The target was a bacterial ferredoxin.

Target sequence: MEFYEICFSPTGGTKKAADILAEQLSEEIHPVDLTDGKTDFSGISLKEEDAALIAVPSYGGRVPETAVKRLSQIKGNGAKAILVCVYGNRAYEDTLAELEDTAKAAGFRITAAVAAVAEHSIARQFAAGRPDSQDQAQLTEFAGKIRKKLSSGDTAEPAIPGNRPYKKAEGAGMVPKPDRNCVKCGICAEKCPVQAIDKEDPRKTDSSKCISCMRCISVCPHSARKVNSVMLAAVNTMLKKACSKRKECELYL

Starting minibinder sequence: YSKEEKIKEVKKYAEEMMEIDDEKEMKKLFKKMAKIFGEDEDPEEREELLKEMEATFFSFFIIF

Co-folded model of the target and the binder:
């Protein structure tokens, strides 16, 4: 029996939450990085006796389209799946329902689902520092319950929240651009999950491809890529009410 | 507008947008906010910024 951690995590928040769970569930973990645009995911095939933790962020209440496309290439072959959706303390809305449908279409059987909170990838003042020690304790407790279900032979699928049809999918929201500190090193273009950034001129970013994941901001060694500050102020104002109350991690078993 | 003044005006309109559930009124505030964003930009950057703003606010706050 092999254990896989299948993760889409452009800025690392999703991976942090996923790792807390995965490390409690297996001593040996096979990573599958859905963020990497250079991997051929169609060559990844699980066995029925295998298990996977499948983790994605919630973008606008949905699974990122890139993650859906790449997960759909993997052959689950009846392997058990633990679904994880990570969001920035506003809401995850239909993300777990969409992840359930995507994972089932890929051949996985759903054992459990988790909603976890991490620092908001765009408006980083919200849920700053999460997953924190309280989140870690909560996710560790969830992993214990999941481990018991896996060992018990219980095959009942959890009741996962969300609407069908899903909330309308959105285009690119905020597209980061370099400031005067950019030295055109090309790291942002190399790391972009969707190859939206021109390798030779990072000022040229294809807004039709950009998914607003903020990875290019997090990987820039000169901190030169930023979103428009007036735009960010508007977003922070609009998120303030929705993100003000601490939301807890959730388990569906 | 100065950068500080743009932020102040944008925060004002953002607060108003949170209280509206009429699509036509939302679009009017959208246009006012868009004008503030695009005032000092060159034409090509202004067009891109307006597209970003529409996608951002539409996805967060206009239709669900």
């Amino acid at each position: 029996m092999e254990f896989y951690e299948i993760c889409f995590s452009p800025t690392g928040g999703t991976k942090k939450a996923a790792d807390i769970l995965a490390e409690q569930l297996s001593e040996e973990i096979h990573p599958v990085d859905l963020t990497d645009g250079k991997t051929d995911f169609s060559g990844i095939s699980l066995k029925e006796e295998d298990a996977a933790l499948i983790a994605v962020p919630s973008y606008g209440g949905r699974v990122p389209e890139t993650a859906v496309k790449r997960l759909s290439q993997i052959k689950g072959n009846g392997a058990k799946a633990i679904l994880v959706c990570v969001y920035g303390n506003r809401a995850y809305e239909d993300t777990l329902a969409e992840l359930e449908d995507t994972a089932k279409a890929a051949g996985f059987r759903i054992t459990a689902a988790v909603a976890a909170v991490a620092e908001h990838s765009i408006a980083r003042q919200f849920a700053a520092g999460r997953p924190d020690s309280q989140d870690q304790a909560q996710l560790t407790e969830f992993a214990g319950k999941i481990r018991k279900k896996l060992s018990s032979g219980d095959t009942a699928e959890p009741a996962i929240p969300g609407n069908r049809p899903y909330k309308k999918a959105e285009g690119a929201g905020m597209v980061p651009k370099p400031d005067r500190n950019c030295v055109k090193c090309g790291i942002c273009a190399e790391k972009c999950p969707v190859q939206a950034i021109d390798k030779e001129d990072p000022r040229k970013t294809d807004s039709s491809k950009c998914i607003s994941c903020m990875r290019c901001i997090s990987v820039c060694p000169h901190s030169a890529r930023k979103v428009n500050s007036v735009m960010l102020a508007a977003v922070n104002t609009m998120l303030k009410k929705a993100c003000s109350k601490r939301k807890e991690c959730e388990l569906y078993l | 507008y100065s950068k500080e003044e743009k932020i102040k005006e944008v925060k004002k309109y953002a607060e108003e947008m949170m209280e509206i559930d009429d699509e036509k009124e939302m679009k009017k505030l959208f246009k006012k906010m868009a004008k503030i964003f695009g005032e000092d930009e060159d034409p090509e950057e202004r067009e891109e910024l307006l597209k970003e703003m529409e996608a951002t606010f539409f996805s967060f706050f206009i239709i669900f």

All structures and binding outcomes here were computed, and none has been measured.

## Candidate 1

When E15->K, T56->V and F61->M were introduced, the predicted complex was weaker. In the starting design, the template for this candidate, E15 grazed target T237 and F61 rested against target M238. T56 touched target M231 and hydrogen-bonded to the backbone of G173. The candidate could not be placed reliably on the target, so its new contacts were unknown and no single swap could be blamed.

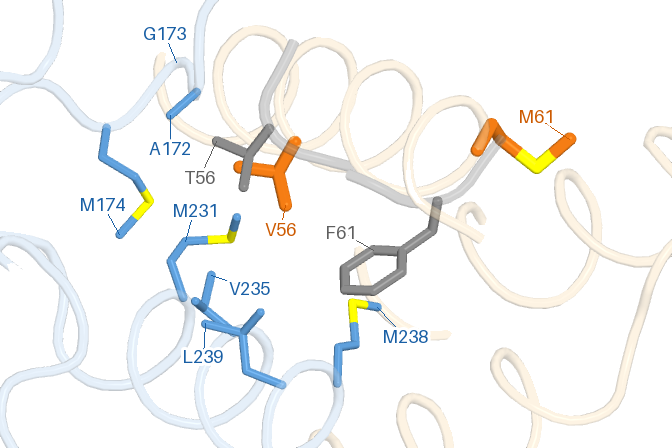
T56->V and F61->M near target G173, M231 and M238, with old side chains in gray, new ones in orange and target residues in blue. Throughout, dashed lines are the polar contacts of just the one model drawn; the description keeps to bonds found in a majority of the models.

## Candidate 2

Where M17->K was made, the binder's predicted affinity slipped. M17, in helix 1, had no steady contact with the target, and the lysine version had no dependable binding geometry. The contacts did not explain the loss, although trading a nonpolar side chain for a charged one may have disturbed the binder's own packing.

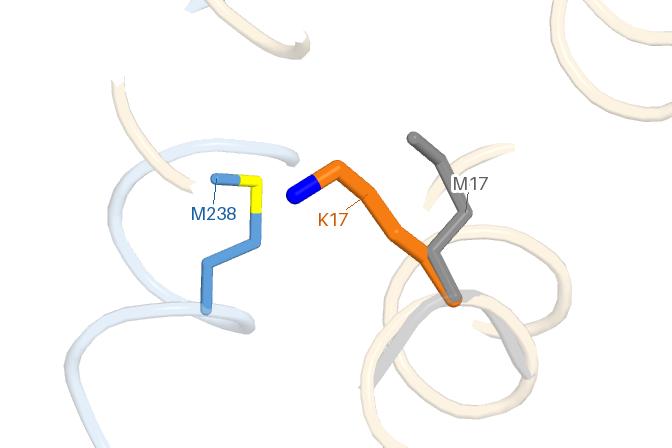
M17->K, shown with target M238.

## Candidate 3

The combined E15->A, E52->D and M53->Q change hurt modelled binding. In helix 3, E52 had leaned on target V175 and M53 on target M231, while E15 was peripheral. Aspartate has less reach than glutamate, and glutamine brings a polar amide to a nonpolar contact. Either could have mattered, but the candidate's placement was too uncertain to tell.

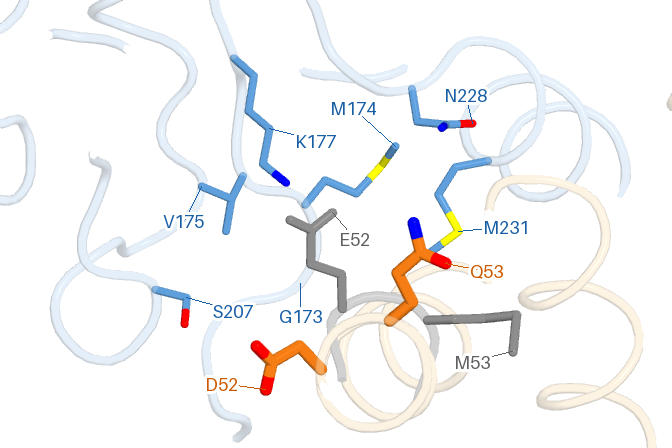
E52->D and M53->Q laid onto the earlier design's pose, near target V175 and M231.

## Candidate 4

Once F61->M was introduced alone, the design was predicted to be neither a tighter nor a weaker binder. Methionine kept the ring's contact with target M238, and binder T56 gained a hydrogen bond to the backbone of target M174. A flexible nonpolar chain apparently served about as well here, suggesting that candidate 1 had suffered from its other swaps or from the combination. The template kept F61.

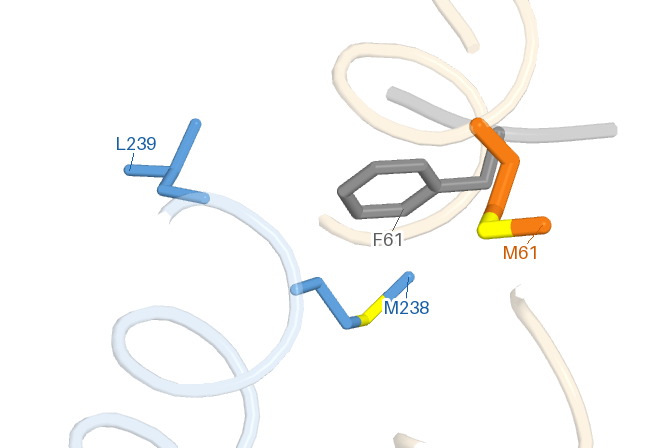
F61->M beside target M238 and L239.

## Candidate 5

With A14->H, E48->Q and E52->N, the binder was expected to bind the target less readily. A14, in helix 1, had sat against target T237, while E48 brushed target K177 and E52 met V175. Histidine may have been too bulky for a spot filled by a methyl group, but no trustworthy complex emerged to separate that possibility from the helix 3 swaps.

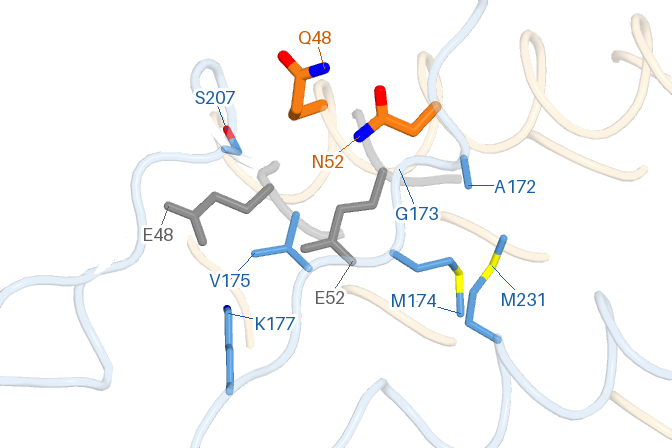
E52->N and E48->Q near target V175 and K177.

## Candidate 6

When E52->I and F57->L were introduced, the modelled complex was weaker. E52 had contacted target V175, and F57 had covered A234 and M238 on a target helix. Leucine is still hydrophobic but offers less surface than phenylalanine, so it may have filled that space less well. With the binding arrangement unresolved, the isoleucine could equally have been responsible.

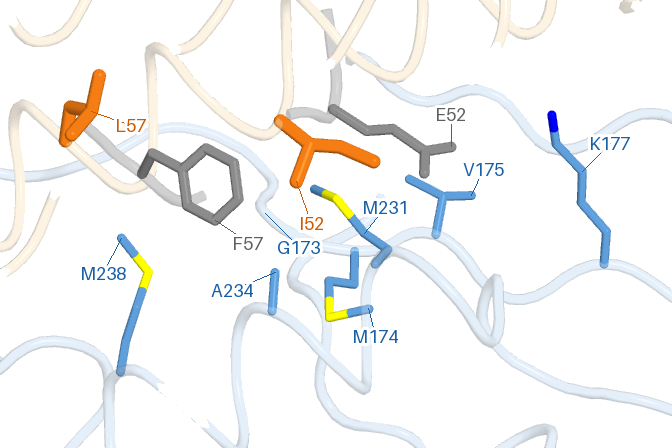
E52->I and F57->L laid onto the earlier design's pose, near target V175, A234 and M238.

## Candidate 7

Where M33->H, S59->D and F61->H were made, computed affinity fell. M33, in helix 2, had skimmed target A234, S59 had lain against target E170, and F61 against target M238. The swaps potentially put an acid beside an acid and polar rings beside nonpolar side chains. These were plausible costs, although the candidate gave no reliable structure in which to check them.

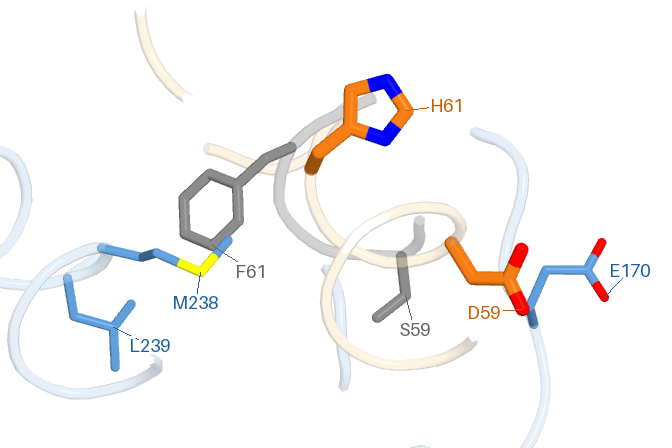
S59->D and F61->H near target E170, M238 and L239.

## Candidate 8

The F37->I, E48->R and E52->R change helped predicted binding. I37, in helix 2, preserved the phenylalanine's contacts with target V230 and M231. Position 48 moved from a glancing contact with target K177 to one with S207. R52 gave up the glutamate's contact with target V175 and instead lay against G173, hydrogen-bonding to its backbone.

Arginine's long side chain carries hydrogen-bond donors, which suit the exposed carbonyls of a loop. Elsewhere, binder M33 reached target M238 and binder E41 formed a hydrogen bond to target N228. The gain could not be divided among the swaps, and all three entered the new template.

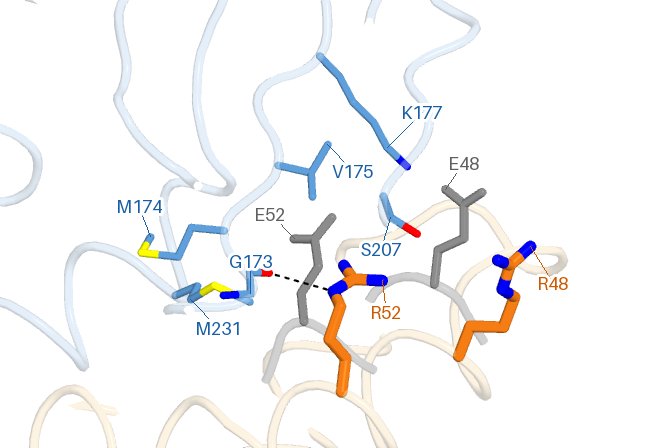
E52->R and E48->R near target G173, V175, K177 and S207.

## Candidate 9

Once M53->F and T56->W were introduced, the design became a much tighter binder by prediction. F53 retained the contact with target M231 and added V235. T56 had by now only skimmed the target loop from E170 to G173, whereas W56 lay along E170, G171 and A172 and also reached V235.

Glycine and alanine leave a backbone accessible to a broad, flat ring, so the two aromatics probably filled the space between this loop and the target helix. Binder M33 lost target M238, but A14 picked it up. The I37 backbone also gained a hydrogen bond to target N228, and R48 gained one to target S207. Both swaps were carried forward.

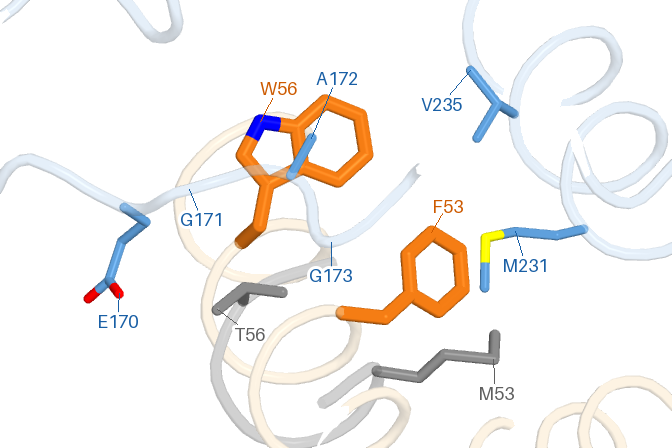
T56->W and M53->F beside target E170, G171, A172, M231 and V235.

## Candidate 10

Carrying F53->E and F61->D, the binder was predicted to bind far less readily. F53 had covered target M231 and V235, but E53 found no lasting partner. F61 had nestled among target V235, M238 and L239, whereas D61 ended up near the like charge of target E93 as the binder shifted. Removing hydrophobic cover and adding repulsion probably both contributed.

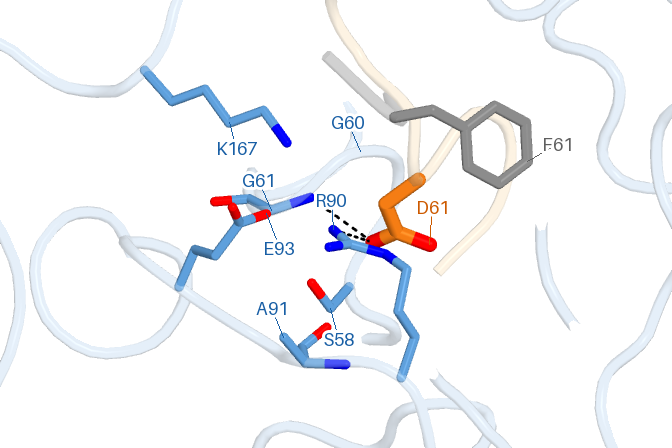
F61->D with the old binder laid onto the new pose, near target R90, E93 and K167.

## Candidate 11

When I7->V and A14->E were introduced in helix 1, the computed complex was much weaker. V7 still touched target V230 and A233. E14 kept target T237 and formed a salt bridge with K240, but lost M238. The binder shifted, with its V10 leaving target V230 and its M18 leaving target M238. The new salt bridge evidently did not make up for this. A larger residue at 14 may have displaced the helix, though neither swap was tested alone.

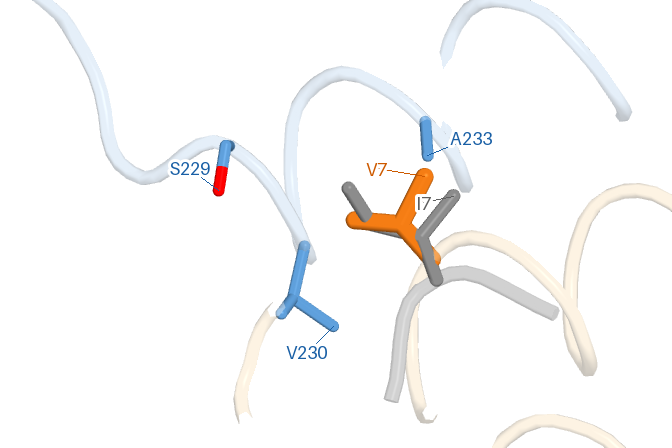
I7->V beside target S229, V230 and A233.

## Candidate 12

Where K11->Y, A55->Q and F61->Y were made, predicted affinity dropped sharply. K11 had rested on target A233, A55 had grazed target E170, and F61 had occupied the patch formed by target V235, M238 and L239. Tyrosine's hydroxyl may have been costly to bury there, but the other swaps also added bulk. No credible bound structure was available to distinguish these causes.

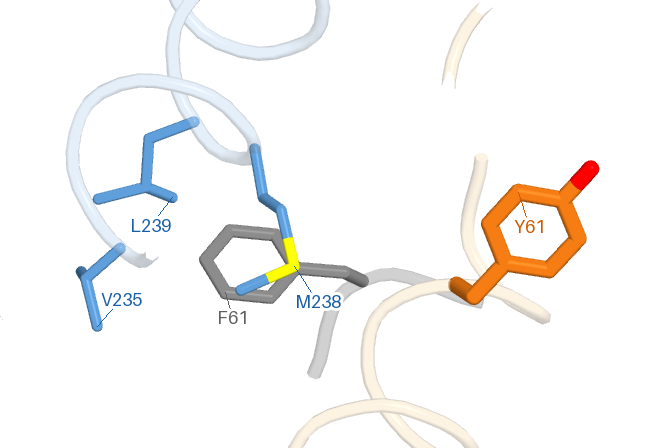
F61->Y beside target V235, M238 and L239.

## Candidate 13

The E45->Y and W56->I change badly hurt modelled binding. Y45 exchanged the glutamate's hydrogen bond to target S207 for one to the G173 backbone and touched V175. I56 merely brushed target E170 and G171, losing the tryptophan's contacts with A172 and V235. The binder moved, and its R52 lost a hydrogen bond to the target S207 backbone. Together with candidate 9, this suggested that position 56 benefited from a broad ring, though both comparisons included a second swap.

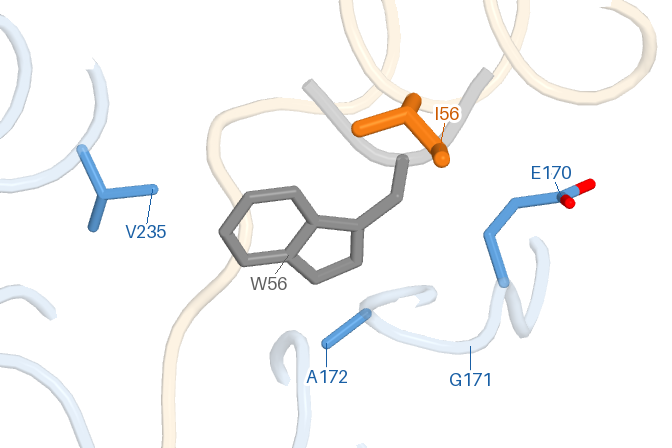
W56->I beside target E170, G171, A172 and V235.

## Candidate 14

Once F60->V was introduced, the design became a tighter binder in the model. F60, near the end of helix 3, had touched target G60 and R90. Valine gave up G60 but kept both the contact with R90 and the backbone hydrogen bond to it. Meanwhile, binder F53 and W56 each gained contact with target M174, and binder E41 settled against target N228.

The smaller side chain may have let the helix seat more closely, so that a local loss improved packing elsewhere. This swap alone produced the predicted gain, and it joined the template.

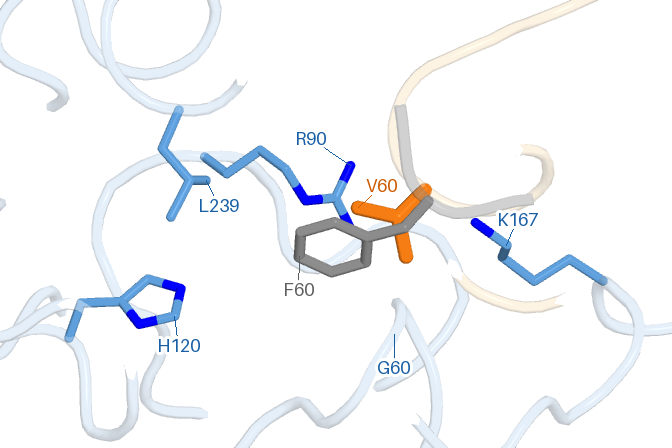
F60->V near target G60, R90 and K167.

## Candidate 15

With K3->E and E15->L, the binder was expected to bind about as before. E3 turned a faint contact with target S229 and V230 into a hydrogen bond to S229, and L15 met target T237 more fully than the glutamate had. Both positions lay at the interface's edge, where competition from water can leave extra contacts worth little. Neither swap was kept.

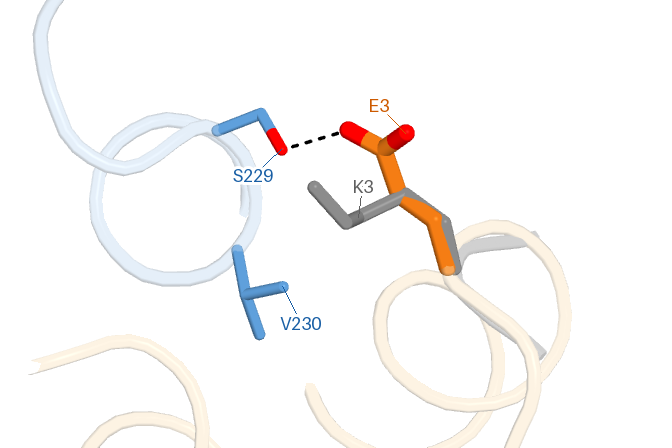
K3->E beside target S229 and V230.

## Candidate 16

When E41->M was introduced, the predicted complex was far weaker. E41, in the loop between helices 2 and 3, had lain against target N228 and hydrogen-bonded to it. Methionine could not replace the carboxylate as an acceptor and made no steady contact. The binder's I37 backbone also lost its bond to target N228, while M18 and M33 lost target K241 and A234, respectively. This single swap suggested that E41 anchored more than its immediate surroundings.

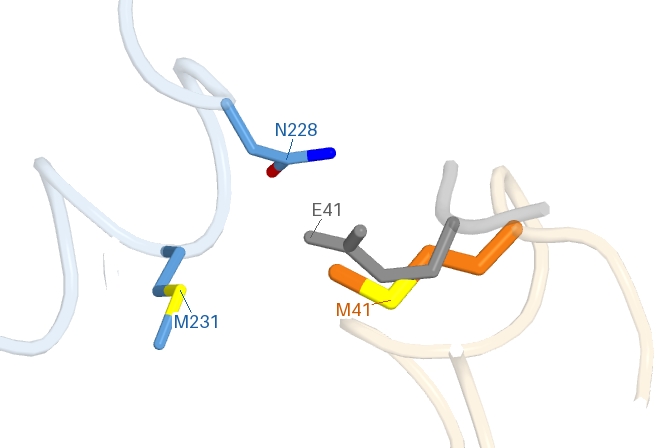
E41->M near target N228 and M231.

## Candidate 17

Where D40->N, L50->Y and V60->I were made, computed affinity fell steeply. D40 had been in light contact with target N228 and V230, and L50 with target M231, but neither replacement held a contact. I60 touched target G60 and R90, as phenylalanine once had, and lacked the backbone hydrogen bond to R90. Binder I37 lost its hydrogen bond to target N228, E41 lost its packing there, and E45 lost its bond to target S207. This loosening may explain the drop, but it could not be traced to one swap. The template stayed unchanged.

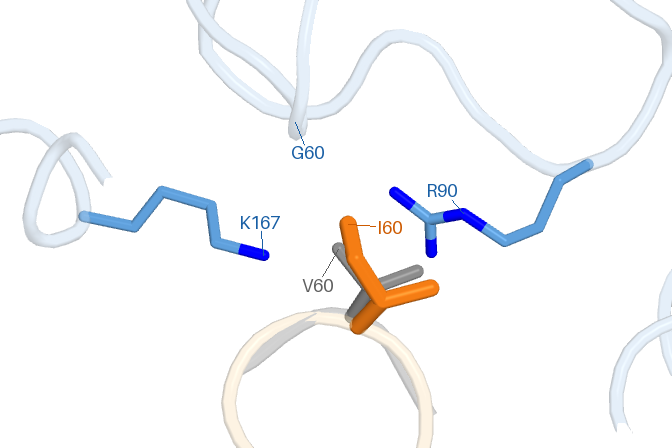
V60->I beside target G60, R90 and K167.

## What the predictions favored

The best design was candidate 14, which carried F37->I, E48->R, E52->R, M53->F, T56->W and F60->V. It was predicted to bind far better than the starting design, with a confidently modelled interface.

Final sequence: YSKEEKIKEVKKYAEEMMEIDDEKEMKKLFKKMAKIIGEDEDPEERERLLKRFEAWFFSVFIIF

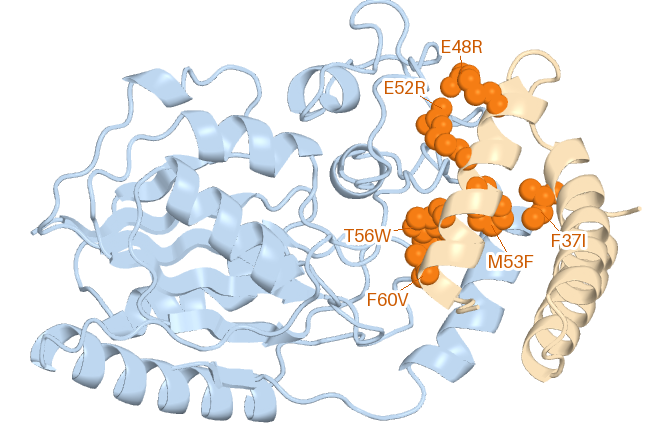
The final complex, with the target in pale blue, the binder in pale orange and side chains that differ from the start as orange spheres.

The predictions favored nonpolar cover along the target helix from V230 to L239, supplied by binder I7, V10, A14, M18, M33, I37, F53, F57 and F61. Aromatics at 53 and 56, introduced together, gave the largest step forward and bridged that helix to the target's 170–174 loop. Position 61 accepted phenylalanine or, in the starting design, methionine. Position 60 did better with valine than phenylalanine, and position 14 appeared to suit a small residue.

Around this core, the models favored polar anchors. The clearest was binder E41 at target N228, supported by the I37 backbone. Binder E45, R48 and R52 hydrogen-bonded to target S207, D42 paired with target K177, and S59 bonded to target K167.

The changes to avoid, by these predictions, were methionine at 41 and lysine at 17, each unfavorable alone. Combined swaps also argued, less decisively, against polar or charged residues at 53 and 61, bulk at 14, and giving up the ring at 56. An added hydrogen bond or salt bridge was no guarantee of better predicted binding, especially when the core packing and the N228 anchor were not both preserved.